User: Which surface of the DUF5666 domain-containing protein from Photobacterium leiognathi does this nanobody cover?

Target: MTWVNSDKSQFELNARGRFIVNSQTRFEDGSKVNLVAGELVEVTAVNGVAKEIEFERDFGGETGNWHEFEREGYVSSVSYDHFMIAGETFYVDAYTEFEDNLTLETLNGVYIDVEGVIIDGKKVAREIEREDD

Nanobody: QVQLVESGGGLVQAGGSLRLSCAASGSVSNIRRVGWYRQAPGKQRELVAVIDSSGYTSYADSVEGRSTISSDNAKNTVYLQLSSLKPEDTAVYYCNARAYLGLTYRDRENYWGQGTQVTVSS

Modelled complex:
């Protein structure tokens, strides 16, 4: 979050622009008091009005020795060993865990969350789950 | 992708000071947070200090008052100044960078450097 106004009725996210906060805005893992410049948040919005603001609270949770990624989005294509979200390629292997009764063959057009590791510049999925929201 | 290179480690006497550097290269414009971690022999890797793109900083209790994290955005470099060093500060110090690439905080990548050894002699 790059900017917040003094009464916290508006804020700005880098690359996403400005959002309005109102009495209907829900907060997860925080509250309006926590809305300050430098906070990491996820925003669900309609026409620039924030419906939900979720705070990133796990600053000390990095325990791995690997480069890691997370992505959320619609699967746009599927091949025998990879799939794509918004033009980005994600590989699967024997260690990839599919949740929510998903399989590689059933991913196309599904809105998912994928987490994994980066090995030799390739994003290799480790956990794939349906994201219904 | 992002590459991180730590430097500034070495052997130092107790009570001394060191400045560690984390130089970032590659796709650095999306980096929003840099953390310093350390791993002592036989221990788990632990957070030491963090700085984000707004200038927010946070420190582990074990180094609070003895450390300062700062950035030089022109050099894409984050520094960790350690002072009043103790033998228990002996560890490999790692830099971690978190990049946010999409519309949500879930669209993210984490990158690690190779580490730099700090050895504090009594």
């Amino acid at each position: 979050m790059t900017w917040v106004n003094s009464d916290k009725s508006q804020f700005e996210l880098n690359a996403r622009g400005r959002f309005i906060v109102n009495s209907q805005t829900r907060f997860e893992d925080g509250s309006k008091v926590n809305l300050v410049a430098g906070e990491l948040v996820e925003v669900t919005a309609v026409n620039g009005v924030a419906k939900e603001i979720e705070f990133e609270r796990d600053f000390g949770g990095e325990t791995g020795n690997w480069h890691e990624f997370e992505r959320e989005g619609y699967v746009s294509s599927v091949s025998y060993d990879h799939f794509m979200i918004a033009g980005e390629t994600f590989y699967v292997d024997a260690y990839t865990e599919f949740e929510d009764n998903l399989t590689l063959e059933t991913l196309n057009g599904v809105y998912i969350d994928v987490e994994g590791v980066i090995i030799d510049g390739k994003k290799v999925a480790r956990e794939i789950e349906r994201e219904d929201d | 992708q992002v590459q991180l290179v730590e430097s500034g480690g070495g052997l130092v006497q107790a009570g001394g000071s060191l400045r560690l550097s984390c130089a970032a290269s590659g796709s650095v414009s999306n980096i929003r947070r840099v953390g310093w971690y350390r791993q002592a022999p036989g221990k788990q890797r632990e957070l030491v200090a963090v700085i984000d793109s707004s200038g927010y900083t946070s420190y582990a209790d074990s180094v609070e008052g003895r450390s300062t994290i700062s950035s030089d955005n022109a050099k894409n470099t984050v520094y960790l100044q350690l002072s009043s060093l103790k033998p228990e500060d002996t560890a490999v110090y790692y830099c971690n960078a978190r990049a946010y690439l999409g519309l949500t905080y879930r669209d993210r990548e984490n990158y690690w450097g190779q580490g730099t050894q700090v050895t504090v002699s009594s």

Advisor: Mainly the acidic target strand from E68 to E72, which pairs with the binder's CDR3 loop through backbone hydrogen bonds, and the nearby target residues I118 and K123. Numbering runs sequentially along each chain. All structures and binding effects here come from a computer model, not from measurement.

User: With this design as the reference, what does Y105K in CDR3 do?

Advisor: Predicted affinity is far lower. Binder Y105 has no steady partner in the starting pose, yet the lysine mutant cannot be placed reliably. The contacts do not explain the loss.

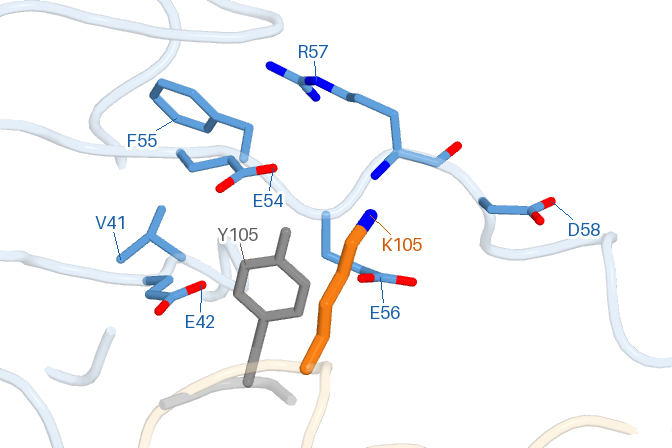
Y105K overlaid on the reference pose near target E42, E54 and E56, with the old side chain gray, the new one orange and target residues blue. The close-ups each come from a single predicted structure, whose polar contacts are dashed; a bond that most other predictions lack is treated as absent in the text.

User: And Y111D, further along the loop?

Advisor: This mutant is much less likely to bind, by the model. The tyrosine rests against target H67 and I118, whereas aspartate yields no dependable pose. A short, charged group probably cannot replace that ring packing.

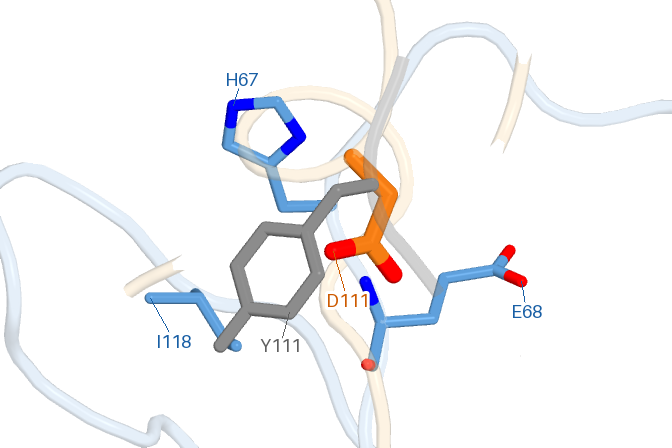
Y111D on the reference pose, beside target H67, E68 and I118.

User: What about a charge reversal, D107K?

Advisor: It is predicted to be strongly deleterious. Binder D107 lies against target R71 and hydrogen-bonds to the E72 backbone. Lysine leaves the pose uncertain, perhaps because it loses that bond and repels the arginine.

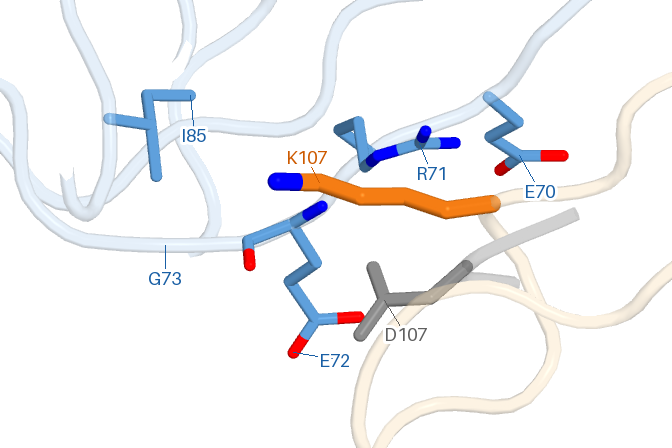
D107K on the reference pose, with target E70, R71 and E72.

User: How does E109S fare?

Advisor: A much weaker binder is expected. This CDR3 glutamate contacts target F69 and I118 and forms salt bridges with R71 and K123, despite acidic E88 nearby. Serine, likely too short to reach and lacking the charge, gives no convincing complex.

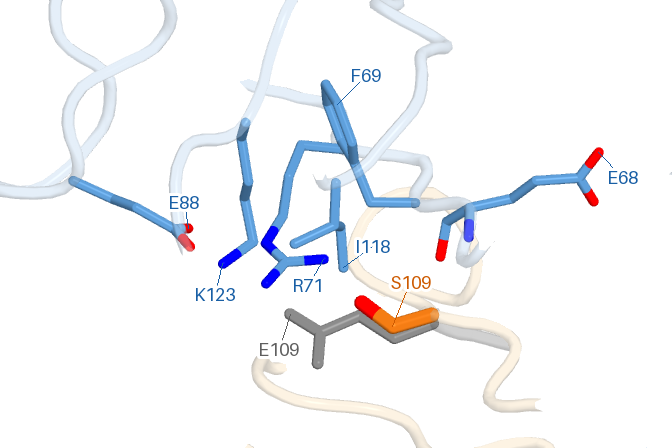
E109S on the reference pose, among target F69, R71, I118 and K123.

User: And next door, N110D?

Advisor: Predicted affinity drops sharply. Binder N110 touches target E68 and pairs with its backbone, while the mutant finds no clear placement. Aspartate has nearly the same shape, which suggests charge repulsion.

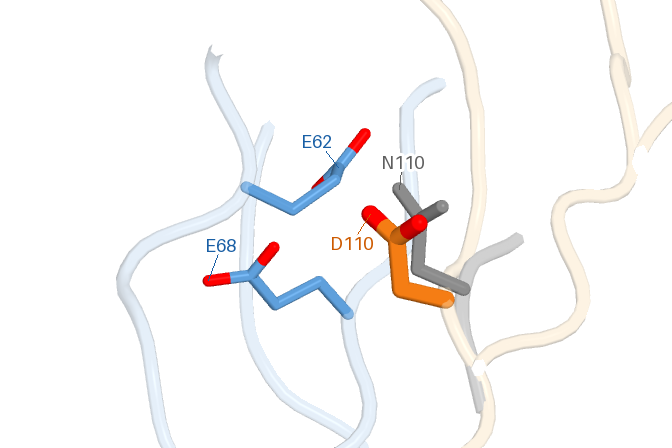
N110D on the reference pose, near target E62 and E68.

User: What does T104S do?

Advisor: It is far more likely to bind, by the model, and becomes the reference. Neither side chain at this CDR3 position steadily touches the target, but CDR2 gains contacts: binder V50 meets target V36, and binder Y56 meets target V4 and hydrogen-bonds to the L35 backbone. Binder R106 stops packing against target E70. Removing a methyl group may let the loop settle differently.

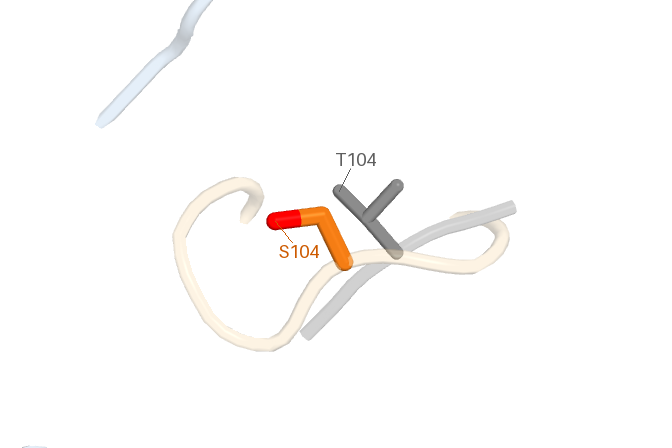
T104S, with the old binder overlaid on the new pose and no target residue close enough to draw.

User: On that background, what about Y105W?

Advisor: The replacement is predicted to be highly deleterious. In this reference, binder Y105 sits against target T2 and G38. Tryptophan lies on target E42 and E56 instead, and the new CDR2 contacts vanish, so the larger ring seems to disturb the wider fit.

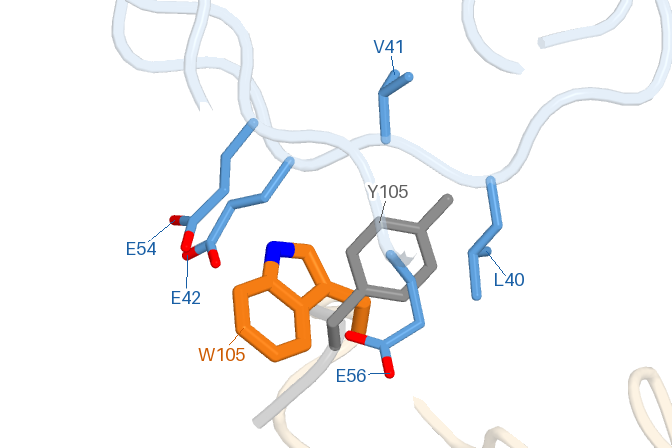
Y105W, with the old binder on the new pose, near target L40, E42 and E56.

User: And Y100N, earlier in CDR3?

Advisor: The mutant is expected to bind far more weakly. The tyrosine covers target G38 and hydrogen-bonds to its backbone. Asparagine is probably too short to do both, and no reliable pose emerges.

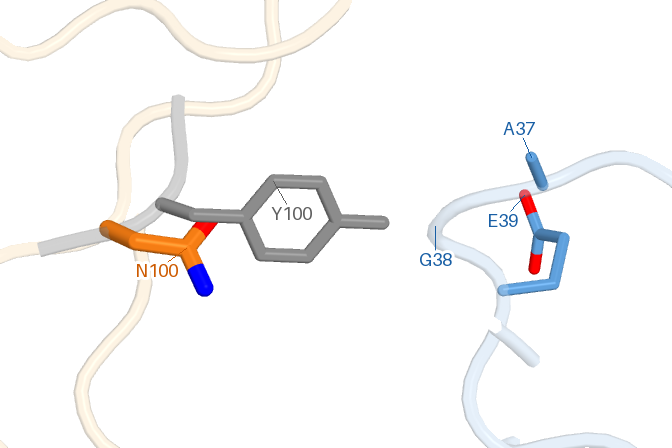
Y100N beside target A37, G38 and E39.

User: What happens with V50L in CDR2?

Advisor: Binding becomes much less likely, by the model. Valine makes a hydrophobic contact with target V36, whereas leucine leaves the complex unresolved. Both are nonpolar, so size or branching is the likely cause.

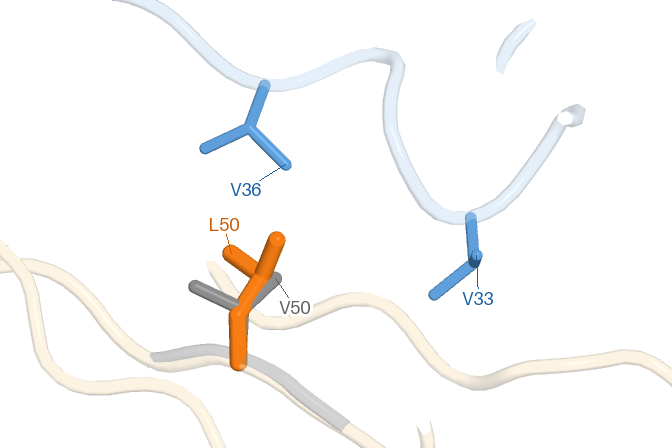
V50L on the reference pose, with target V33 and V36.

User: How about Y105R?

Advisor: Its predicted affinity is much lower. The tyrosine's packing against target T2 and G38 gives way to an uncertain pose. A flexible cation may be a poor substitute for the ring, even on an acidic target.

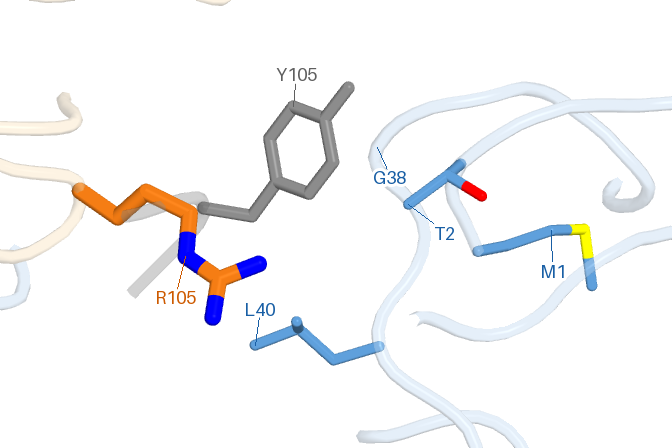
Y105R on the reference pose, near target T2, G38 and L40.

User: And R108G?

Advisor: That is predicted to be severely deleterious. Binder R108 forms salt bridges with target E56 and E70, and its backbone bonds to E70 and R71. The mutant has no trustworthy placement, plausibly because glycine removes the charge and loosens the paired backbone.

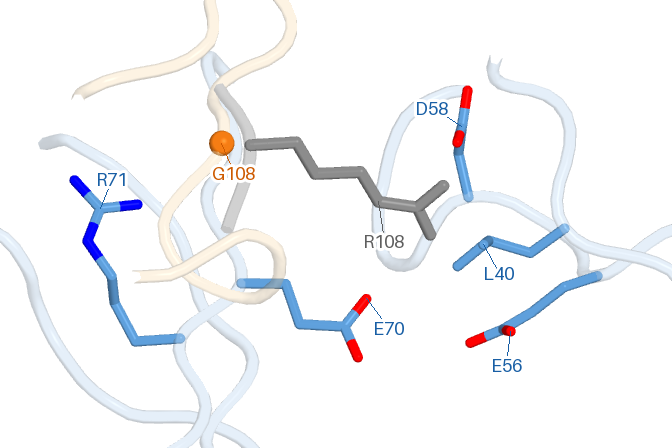
R108G on the reference pose, with target E56, E70 and R71.

User: What does L101Y in CDR3 change?

Advisor: It is predicted to be neutral, so the reference stays. Leucine only grazes target R71, while tyrosine lies against it more fully, with no clear benefit.

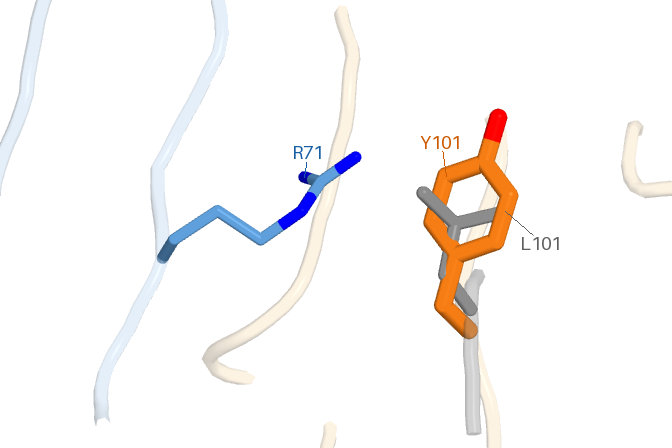
L101Y beside target R71.

User: And L101F?

Advisor: Predicted affinity is higher, making T104S/L101F the reference. Phenylalanine turns leucine's glancing contact with target R71 into packing, and aromatic rings suit arginine's flat, charged end. Tyrosine packs there too, so contacts alone do not explain the difference. Its hydroxyl might carry an offsetting cost.

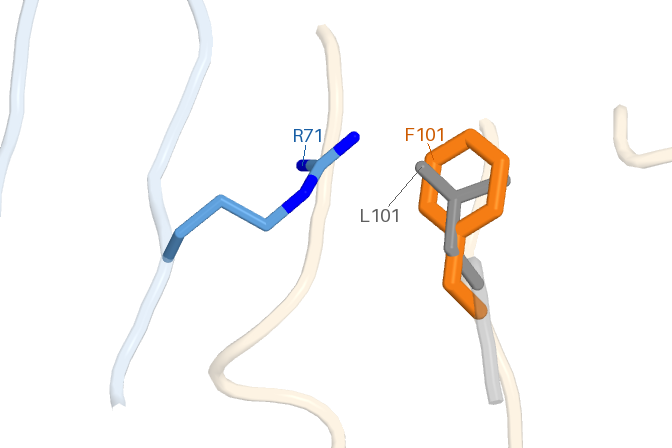
L101F beside target R71.

User: With F101 present, how does Y105W fare?

Advisor: It is expected to be a far weaker binder. Tryptophan gives up the packing against target T2 and G38 and merely brushes L40. Binder R106 gains packing against target E70, but binder S58 loses its own against target V33. Again, the ring may be too bulky.

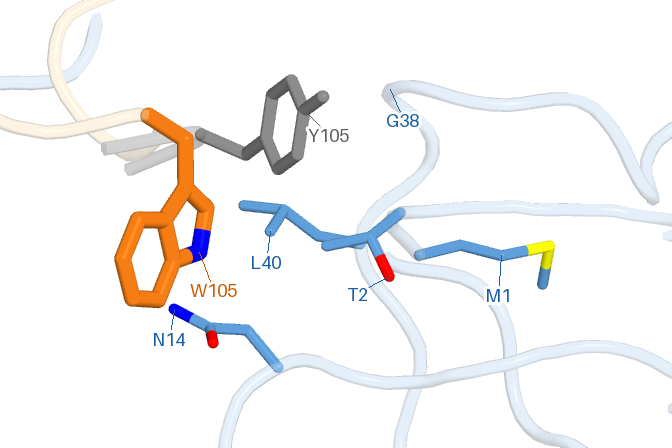
Y105W among target T2, G38 and L40.

User: What about S54D in CDR2?

Advisor: The mutant is less likely to bind, by the model. Neither residue holds a target contact, but the backbone of binder Y59 loses its hydrogen bond to target K8. The effect looks indirect, possibly from adding negative charge against an acidic protein.

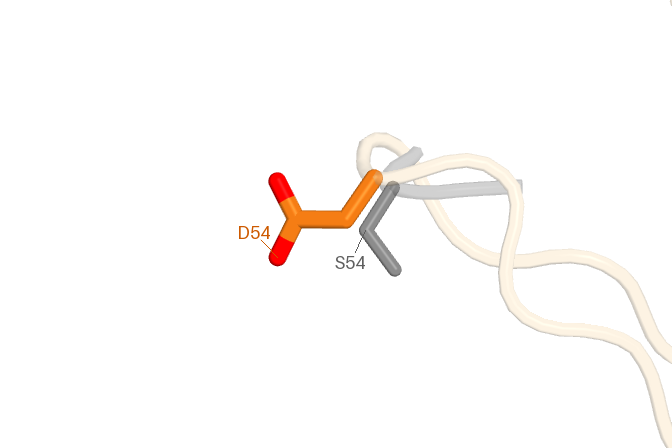
S54D, with no target residue near enough to show.

User: And N110E?

Advisor: Predicted affinity falls steeply. The asparagine bonds to target E68 through both backbone and side chain. With glutamate the nanobody sits differently, pairing with the backbone of target A45 and N47 and touching V46. As with aspartate, repulsion from target E68 is a plausible cause.

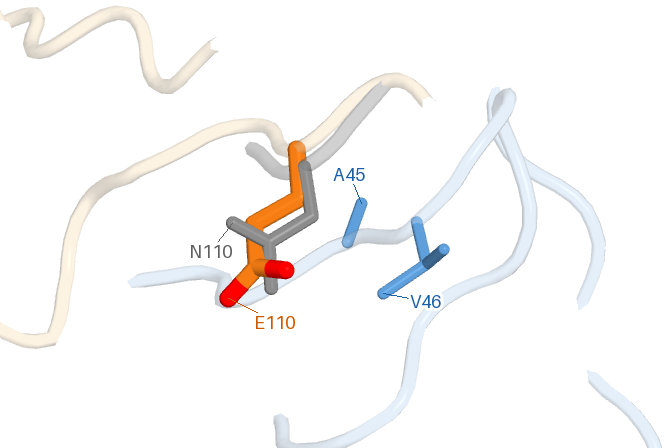
N110E, with the old binder on the new pose, near target A45 and V46.

User: How does D107N compare?

Advisor: Predicted affinity is about the same, and the reference keeps D107. Asparagine preserves both the packing against target R71 and the bond to the E72 backbone, suggesting that these matter more than negative charge.

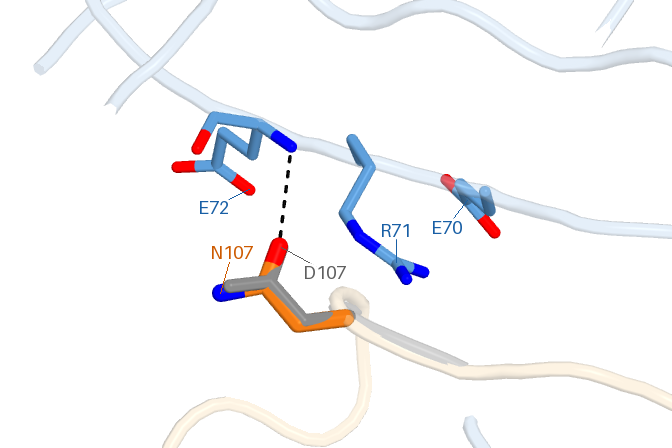
D107N with target E70, R71 and E72.

User: And E109Q?

Advisor: A much weaker binder is expected. Glutamine has a similar size but cannot form the glutamate's salt bridges to target R71 and K123, and it gives no settled pose. Together with E109S, this points to a need for the charge.

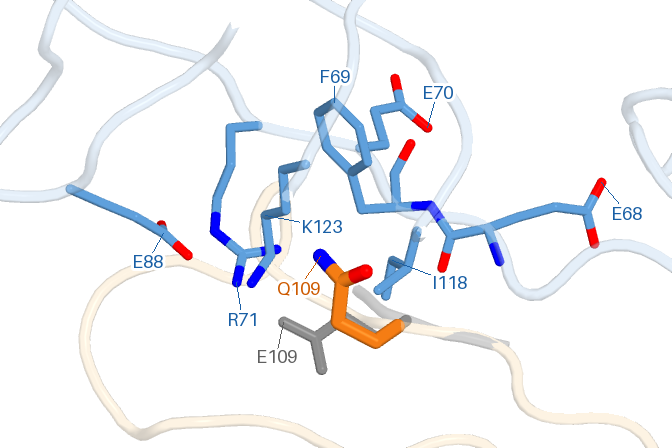
E109Q on the reference pose, among target R71, E88, I118 and K123.

User: Which design comes out best overall?

Advisor: T104S/L101F, whose predicted affinity is far higher than that of the starting design, although confidence in its modelled interface is only moderate.

Sequence: QVQLVESGGGLVQAGGSLRLSCAASGSVSNIRRVGWYRQAPGKQRELVAVIDSSGYTSYADSVEGRSTISSDNAKNTVYLQLSSLKPEDTAVYYCNARAYFGLSYRDRENYWGQGTQVTVSS

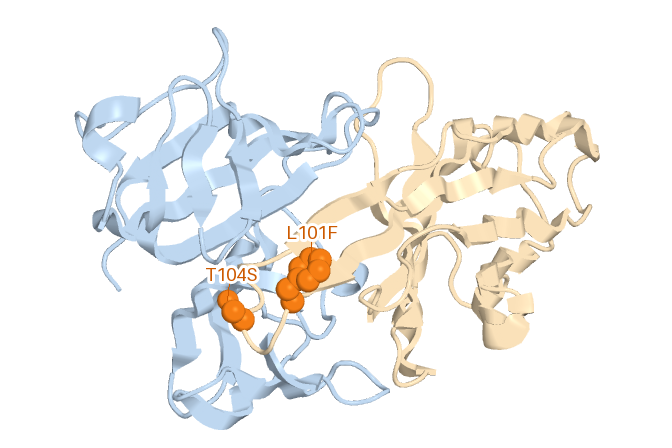
The whole final complex, with the target pale blue, the binder pale orange and the T104S/L101F side chains as orange spheres.

User: So what does this target want from a binder?

Advisor: The predictions favor a CDR3 paired along target E68 to E72, with charges matched locally: binder R108 for target E56 and E70, and binder E109 for target R71 and K123. Around them, the binder does best with aspartate or asparagine at 107, uncharged asparagine at 110, tyrosines at 100, 105 and 111, phenylalanine at 101 and serine at 104. In CDR2, a compact V50 suits target V36.

They disfavor removing the charge at binder 108 or 109, acids at 54, 110 or 111, lysine at 105 or 107, arginine or tryptophan at 105, asparagine at 100 and leucine at 50.